# Mutating a minibinder against an Actinospica anti-sigma factor antagonist

The target is an anti-sigma factor antagonist from Actinospica, or possibly one domain of it.

Target sequence: MTPLEVQVDRDRPQAAVVTVRGEIDLTSAPRLREALIPAVEQGTTVLELSGVDFCDSSGLRVLVEAGHTARDGATSLRLAAVSPAVMQVLELVSAVEFFAMFPDVETALKD

Starting binder sequence: MSIEEKARLKLEYLKLMVEDPAFRGLKDAMEKNKKEIEELIKKIAEKNPELAEELKKKFEEILN

This is the structural model for those sequences.
Amino acid sequence: MTPLEVQVDRDRPQAAVVTVRGEIDLTSAPRLREALIPAVEQGTTVLELSGVDFCDSSGLRVLVEAGHTARDGATSLRLAAVSPAVMQVLELVSAVEFFAMFPDVETALKD
Amino acid sequence: MSIEEKARLKLEYLKLMVEDPAFRGLKDAMEKNKKEIEELIKKIAEKNPELAEELKKKFEEILN
Repeated sequence: MTPLEVQVDRDRPQAAVVTVRGEIDLTSAPRLREALIPAVEQGTTVLELSGVDFCDSSGLRVLVEAGHTARDGATSLRLAAVSPAVMQVLELVSAVEFFAMFPDVETALKD
Repeated sequence: MSIEEKARLKLEYLKLMVEDPAFRGLKDAMEKNKKEIEELIKKIAEKNPELAEELKKKFEEILN
């Protein structure tokens, strides 16, 4: 069992950076949700996903909820360095274009 | 991933999108997914018509 690692960096005034490593599945998705939703409620959030090795419908649900939360609260969710595992899920639901995606955190922070 | 595996997964995700209120804001993605599923089933029918019929039945069940 590989635990999901989630780090939240609020040192920058323009955005929180949420960094995720590991597998997002039914068991671990709550840990991601607990970090991501409050960040998005508070302001612009960059979600760094390069270390995500697996993502299923549980992970997708969290991403979509975070997107709704940002829209409802007039904040922004930005996906940085989306891994192949996450990209595959987004492609399976045909939702790639509905998320703001950037090649890395630095680029995502400039917007 | 094979086209058969992809079609099955897209159907599972379509079911999620239809049934879960969290996905209602993704109407364009849902319609695009439906079209892609139809195209995959059509390709599958060329070599495996029995599987294509199974998938088509599941697709119709999700939409009803």

All structures and outcomes here are computed rather than measured, with changes in binding read from a prediction model's score for each interface.

## p.Lys32Ala

Lys32, in the binder's second helix, rests against target Ser94. What happens when it is trimmed to alanine?

The candidate ranks about level with the starting design, which remains the incumbent. Ala32 only grazes Ser94, so the lysine's packing seems to contribute little here.

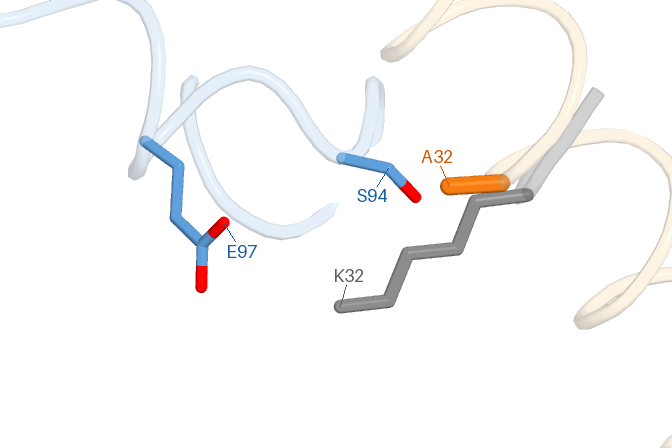
Binder mutation p.Lys32Ala near target Ser94 and Glu97, with the old side chain gray, the new one orange and target residues blue. Dashes in these pictures mark polar contacts in a single prediction; the text goes by what most predictions agree on, which may be fewer bonds.

## p.Lys6Ala and p.Asp20Gly

Binder Lys6, in the first helix, brushes target Leu92, while loop residue Asp20 forms a salt bridge with target Arg61. How does the design fare with both side chains cut back?

It ranks far lower, and the model cannot place it reliably on the target. Glycine removes the charge that pairs with Arg61 and may loosen the loop, although the two mutations cannot be judged separately.

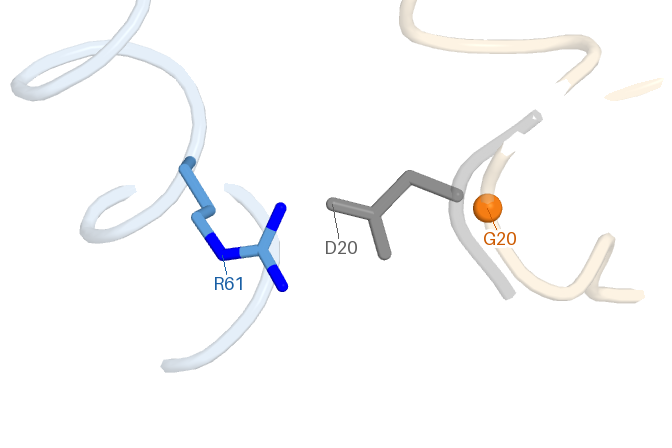
p.Asp20Gly beside target Arg61, with the candidate overlaid on the earlier design's pose.

## p.Lys10Glu and p.Asp28Gly

In the first helix, binder Lys10 lies against target Leu92 and hydrogen-bonds to its backbone. Asp28, in the second, has no lasting target contact. What follows from glutamate and glycine here?

By the score, the result is greatly inferior. Glu10 still touches Leu92 but loses the hydrogen bond, as expected of a carboxylate that cannot donate one. Binder Asn33 picks up a bond to that backbone, while Ala29 leaves target Ala95 and Glu36 loses its bond to target Ser94. Gly28 stays off the target but could weaken its helix.

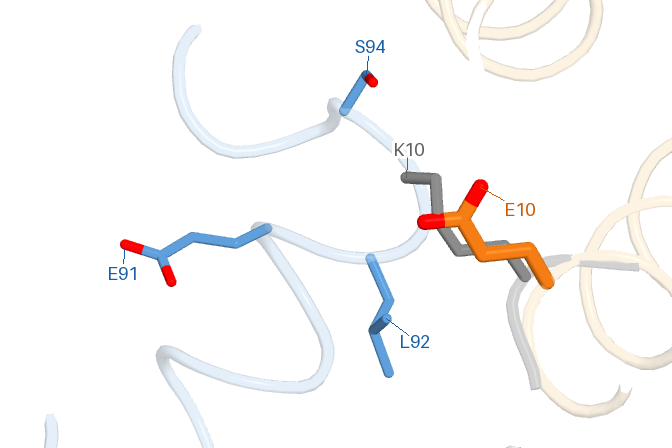
p.Lys10Glu with target Glu91, Leu92 and Ser94.

## p.Met1Leu, p.Met17Leu and p.Leu26Asp

The binder's terminal Met1 touches target Gln88, first-helix Met17 meets Val93, and loop residue Leu26 sits against Val64 and Phe98. Where do two leucines and an aspartate leave the candidate?

It lands far below the incumbent, with no dependable docking arrangement. A charge facing the nonpolar Val64 and Phe98 is a plausible cause, but the methionine replacements may also matter.

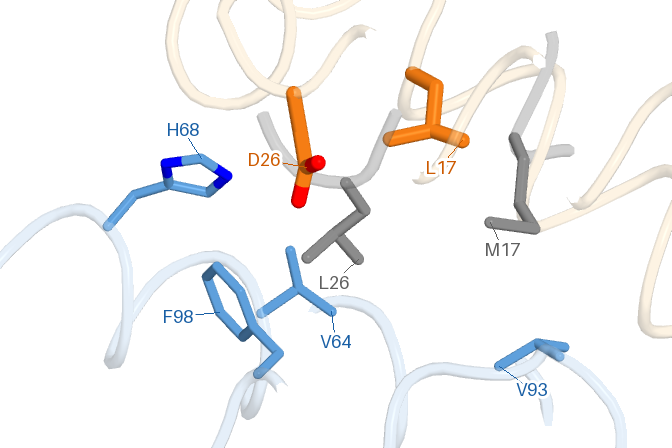
p.Leu26Asp and p.Met17Leu with target Val64, His68, Val93 and Phe98.

## p.Ala29Lys

Binder Ala29, in the second helix, nestles against target Ala95. How does a long, charged side chain compare?

Lysine is inferior by the score. It skims target Val93, Ser94, Ala95, Glu97 and Phe98 without settling on any, although binder Leu16 gains contact with target Ser57. The spot may suit a small side chain better.

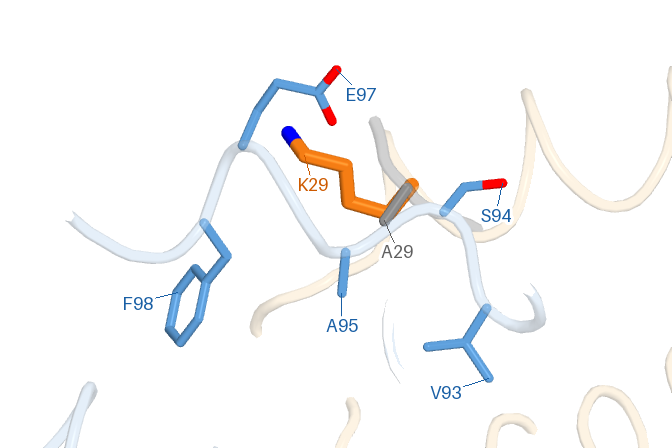
p.Ala29Lys with target Val93, Ser94, Ala95, Glu97 and Phe98.

## p.Ala29Phe

What if the same alanine, with its contact to target Ala95, becomes an aromatic residue?

This candidate ranks lower than the incumbent. Phe29 packs against target Val93, Ser94 and Ala95, binder Asp20 leans on Arg61, and Asn33 bonds to the Val93 backbone. However, binder Leu26 loses target Val64. The ring may shift its neighbors at a cost that the added contacts do not repay.

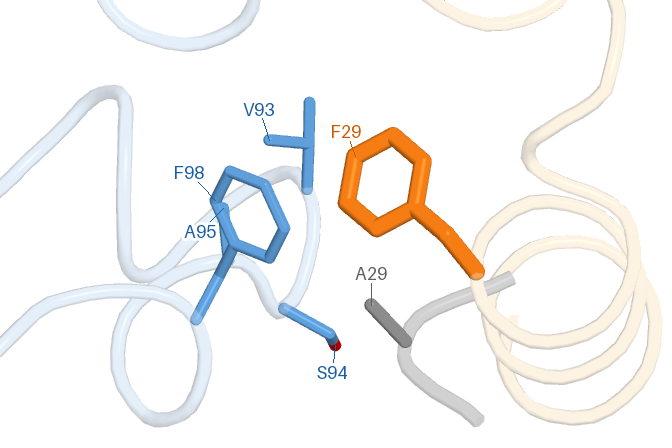
p.Ala29Phe with target Val93, Ser94, Ala95 and Phe98.

## p.Ala22Tyr, p.Leu26Tyr and p.Asn33Arg

In the binder's loop, Ala22 hydrogen-bonds through its backbone to target His68, and Leu26 covers Val64 and Phe98. Second-helix Asn33 touches Val93. What is the effect of enlarging all three?

The ranking falls steeply, and the binder's position becomes uncertain. Crowding is a reasonable guess, though no single mutation can be blamed.

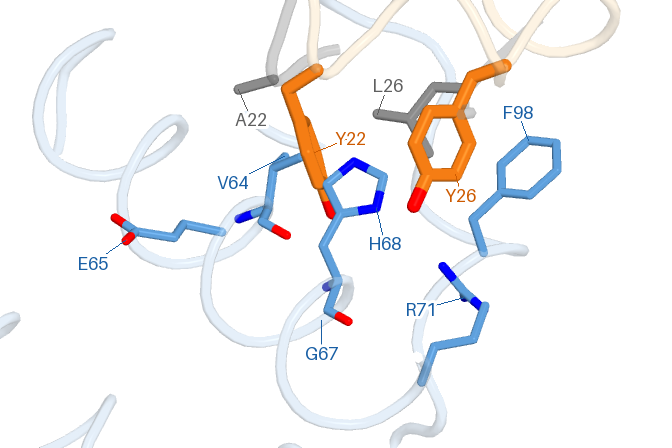
p.Ala22Tyr and p.Leu26Tyr, overlaid on the earlier design's pose, with target Val64, Glu65, Gly67, His68, Arg71 and Phe98.

## p.Tyr13His

Binder Tyr13, in the first helix, spans target Ser57, Leu60, Val89, Leu92 and Val93 and hydrogen-bonds to the Ser57 backbone. How does a smaller ring perform?

The score is essentially unchanged, and the incumbent stays. His13 keeps only Leu92 and Val93. The contacts do not explain why so much can be shed at so little predicted cost.

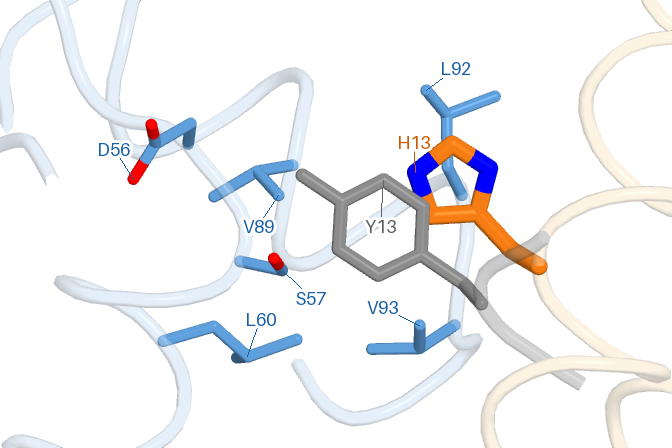
p.Tyr13His with target Asp56, Ser57, Leu60, Val89, Leu92 and Val93.

## p.Asp20Arg, p.Ala22Val and p.Glu36Ser

Binder Asp20 pairs with target Arg61, the Ala22 backbone bonds to His68, and second-helix Glu36 bonds to Ser94. What comes of arginine, valine and serine in their places?

The candidate is markedly inferior by the score and has no trustworthy modelled complex. Arg20 would face Arg61 with a like charge, making repulsion a likely contributor, though the other mutations cloud the picture.

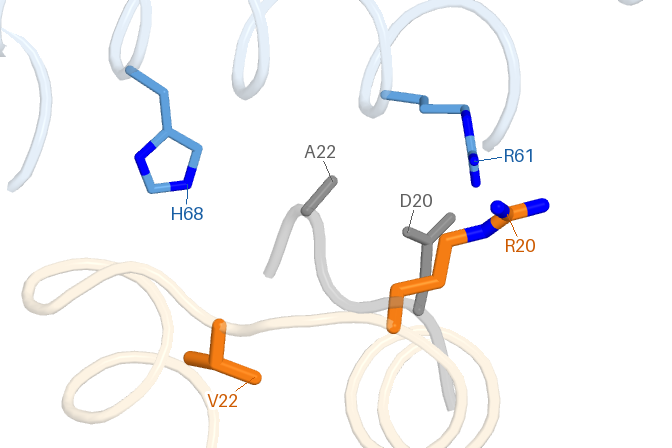
p.Ala22Val and p.Asp20Arg, overlaid on the earlier design's pose, with target Arg61 and His68.

## p.Asp20Glu, p.Phe23Tyr and p.Glu36His

Binder Asp20 and Glu36 hold target Arg61 and Ser94 respectively, while loop residue Phe23 lies against Leu60, Arg61 and Val64. How does this combination rank?

It ranks much lower. Glu20 preserves the salt bridge, but Tyr23 keeps only Leu60 and Val64, and His36 makes no stable target contact. The added hydroxyl may fit poorly, or the missing Ser94 bond may matter. Keeping the charge pair is evidently not enough.

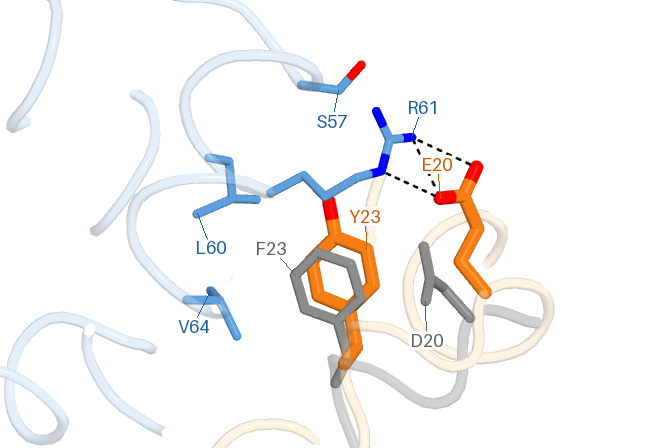
p.Phe23Tyr and p.Asp20Glu with target Ser57, Leu60, Arg61 and Val64.

## p.Leu9Phe, p.Ala29Pro and p.Glu36Arg

The binder's first-helix Leu9 touches target Leu92, Ala29 touches Ala95, and Glu36 bonds to Ser94. What do phenylalanine, proline and arginine do together?

They put the candidate far behind the incumbent, without a clear binding mode. Proline may strain the second helix and phenylalanine may crowd Leu92, but neither effect is isolated.

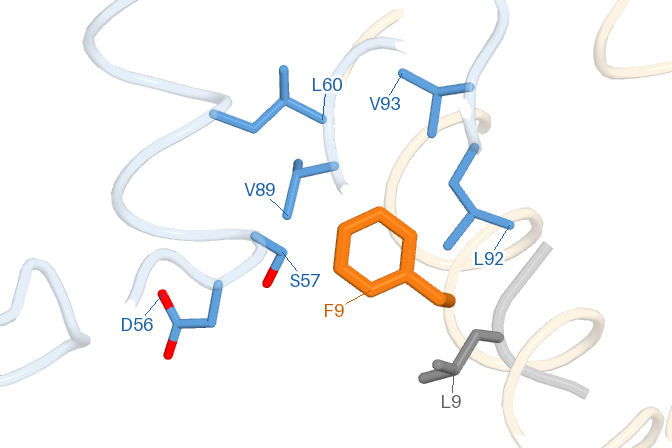
p.Leu9Phe with target Asp56, Ser57, Leu60, Val89, Leu92 and Val93.

## p.Ala22Val and p.Arg24Asp

Binder Ala22 meets target His68 through a backbone hydrogen bond, and Arg24, in the same loop, has no regular target partner. How does this pair of mutations compare?

The candidate ranks higher and becomes the incumbent, so both mutations carry forward. Val22 keeps the His68 bond and adds packing against target Arg61 and Glu65, while Asp24 stays off the target. Valine may fill spare room, although the charge reversal could help indirectly. Valine's presence in an earlier, much lower-ranked trio shows how little a group's outcome says about each member.

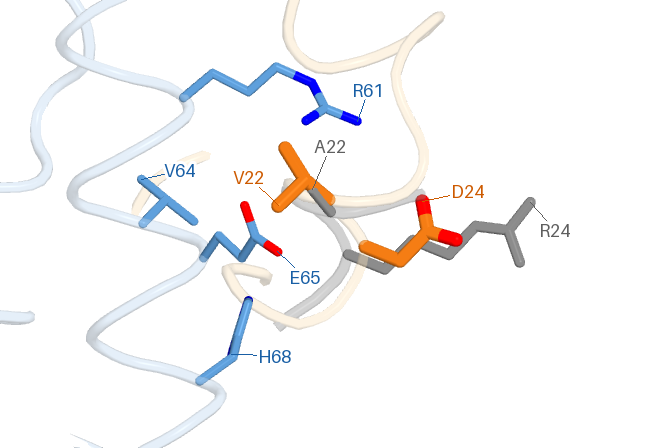
p.Ala22Val and p.Arg24Asp with target Arg61, Val64, Glu65 and His68.

## p.Glu31Lys, p.Asn33Thr and p.Glu36Lys

Along the binder's second helix, Glu31 has no consistent target contact, Asn33 touches target Val93, and Glu36 bonds to Ser94. What results from two lysines and a threonine?

This version is superior by the score and takes over as incumbent with all three mutations. Thr33 hydrogen-bonds to the Val93 backbone, Lys36 maintains a bond to Ser94, and Lys31 stays clear. Binder Tyr13 also regains its bond to the target's Ser57 backbone. Better polar pairing or the more positive charge could be responsible, and the credit belongs to the group.

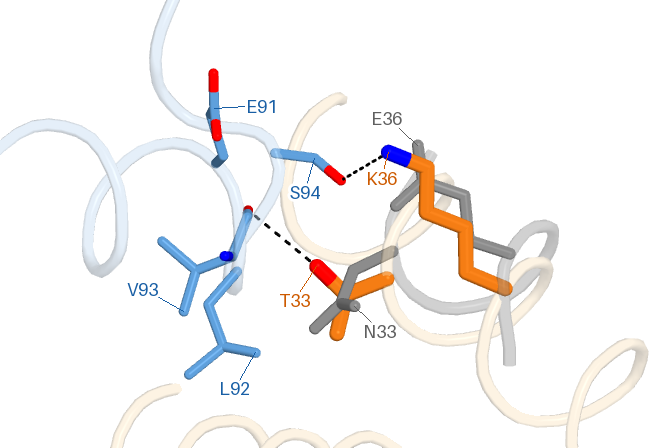
p.Asn33Thr and p.Glu36Lys with target Glu91, Leu92, Val93 and Ser94.

## p.Tyr13Trp, p.Leu26Phe and p.Ala29Leu

Binder Tyr13 reaches from target Ser57 across Leu60, Val89, Leu92 and Val93. Leu26 meets Val64 and Phe98, and Ala29 now only skims Val93, Ser94 and Ala95. How does extra hydrophobic bulk fare?

The candidate drops far down the ranking, and its placement is unreliable. The three larger side chains may together overfill the interface, even though their chemistry suits a nonpolar surface.

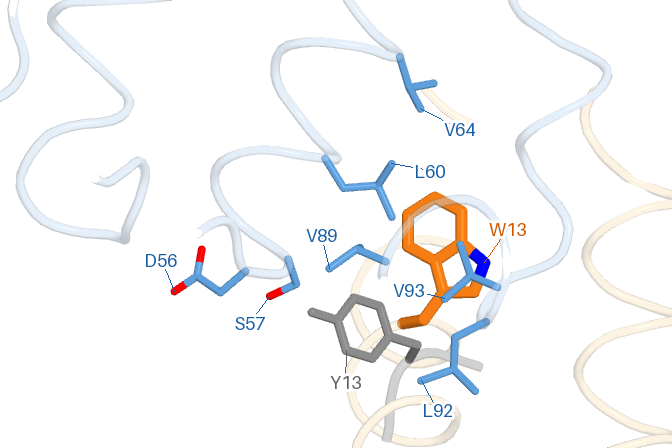
p.Tyr13Trp with target Asp56, Ser57, Leu60, Val64, Val89, Leu92 and Val93.

## p.Ala29Pro

With binder Ala29 lightly touching target Val93, Ser94 and Ala95, what does proline do by itself?

The score rates it inferior to the incumbent. Pro29 packs against Ser94 and Ala95, but it lacks a backbone NH and may disturb the helix. Like lysine and phenylalanine, it also takes more room than alanine, which could be their shared drawback.

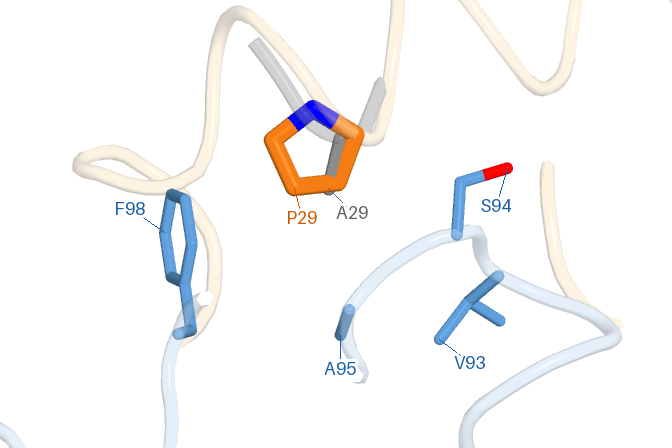
p.Ala29Pro with target Val93, Ser94, Ala95 and Phe98.

## p.Leu16Val

In the incumbent, first-helix Leu16 rests on target Ser57. What is the effect of a shorter, branched side chain?

Valine ranks higher, and this candidate becomes the incumbent. Val16 still rests on Ser57, so the contacts offer no clear explanation, though a smaller residue might let the helix sit more comfortably.

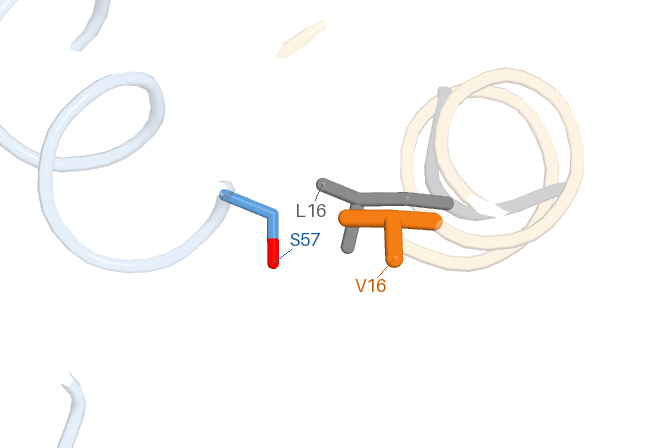
p.Leu16Val beside target Ser57.

## The final design

The best design overall carries p.Leu16Val, p.Ala22Val, p.Arg24Asp, p.Glu31Lys, p.Asn33Thr and p.Glu36Lys. It ranks far higher than the starting binder, and its interface is predicted with confidence.

Final binder sequence: MSIEEKARLKLEYLKVMVEDPVFDGLKDAMKKTKKKIEELIKKIAEKNPELAEELKKKFEEILN

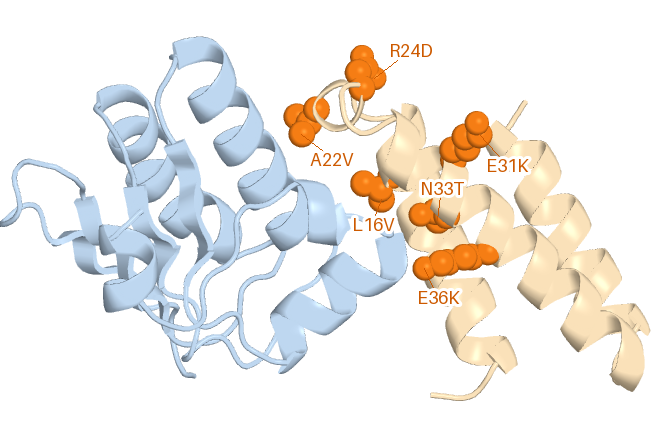
The whole final complex, with the target pale blue, the binder pale orange and side chains that differ from the start as orange spheres.

## What this target wants from a binder

The predictions favor nonpolar side chains of measured size over the target's hydrophobic helical surface. Binder Leu9, Tyr13 and Met17 cover the patch around target Leu92 and Val93, with histidine also tolerated at 13. Binder Phe23 and Leu26 cover target Leu60, Val64 and Phe98 between them. Compact valines suit position 16, against target Ser57, and apparently position 22, against Arg61, Val64 and Glu65.

Around that core, the favored design offers matched polar partners. An acid at binder position 20 pairs with target Arg61, and the backbone at 22 bonds to His68. Lys10 and Thr33 bond to the backbones of target Leu92 and Val93, and Lys36 bonds to Ser94. Lys32 reaches target Glu97 in the final model, although alanine served about as well in the starting design.

The clearest thing to avoid is replacing binder Ala29 with something larger, since lysine, phenylalanine and proline each rank lower on their own. With less certainty, because these mutations come only in groups, the predictions also disfavor losing the acid at 20, placing an acid at 10 or 26, adding a hydroxyl at 23, and enlarging several interface residues at once.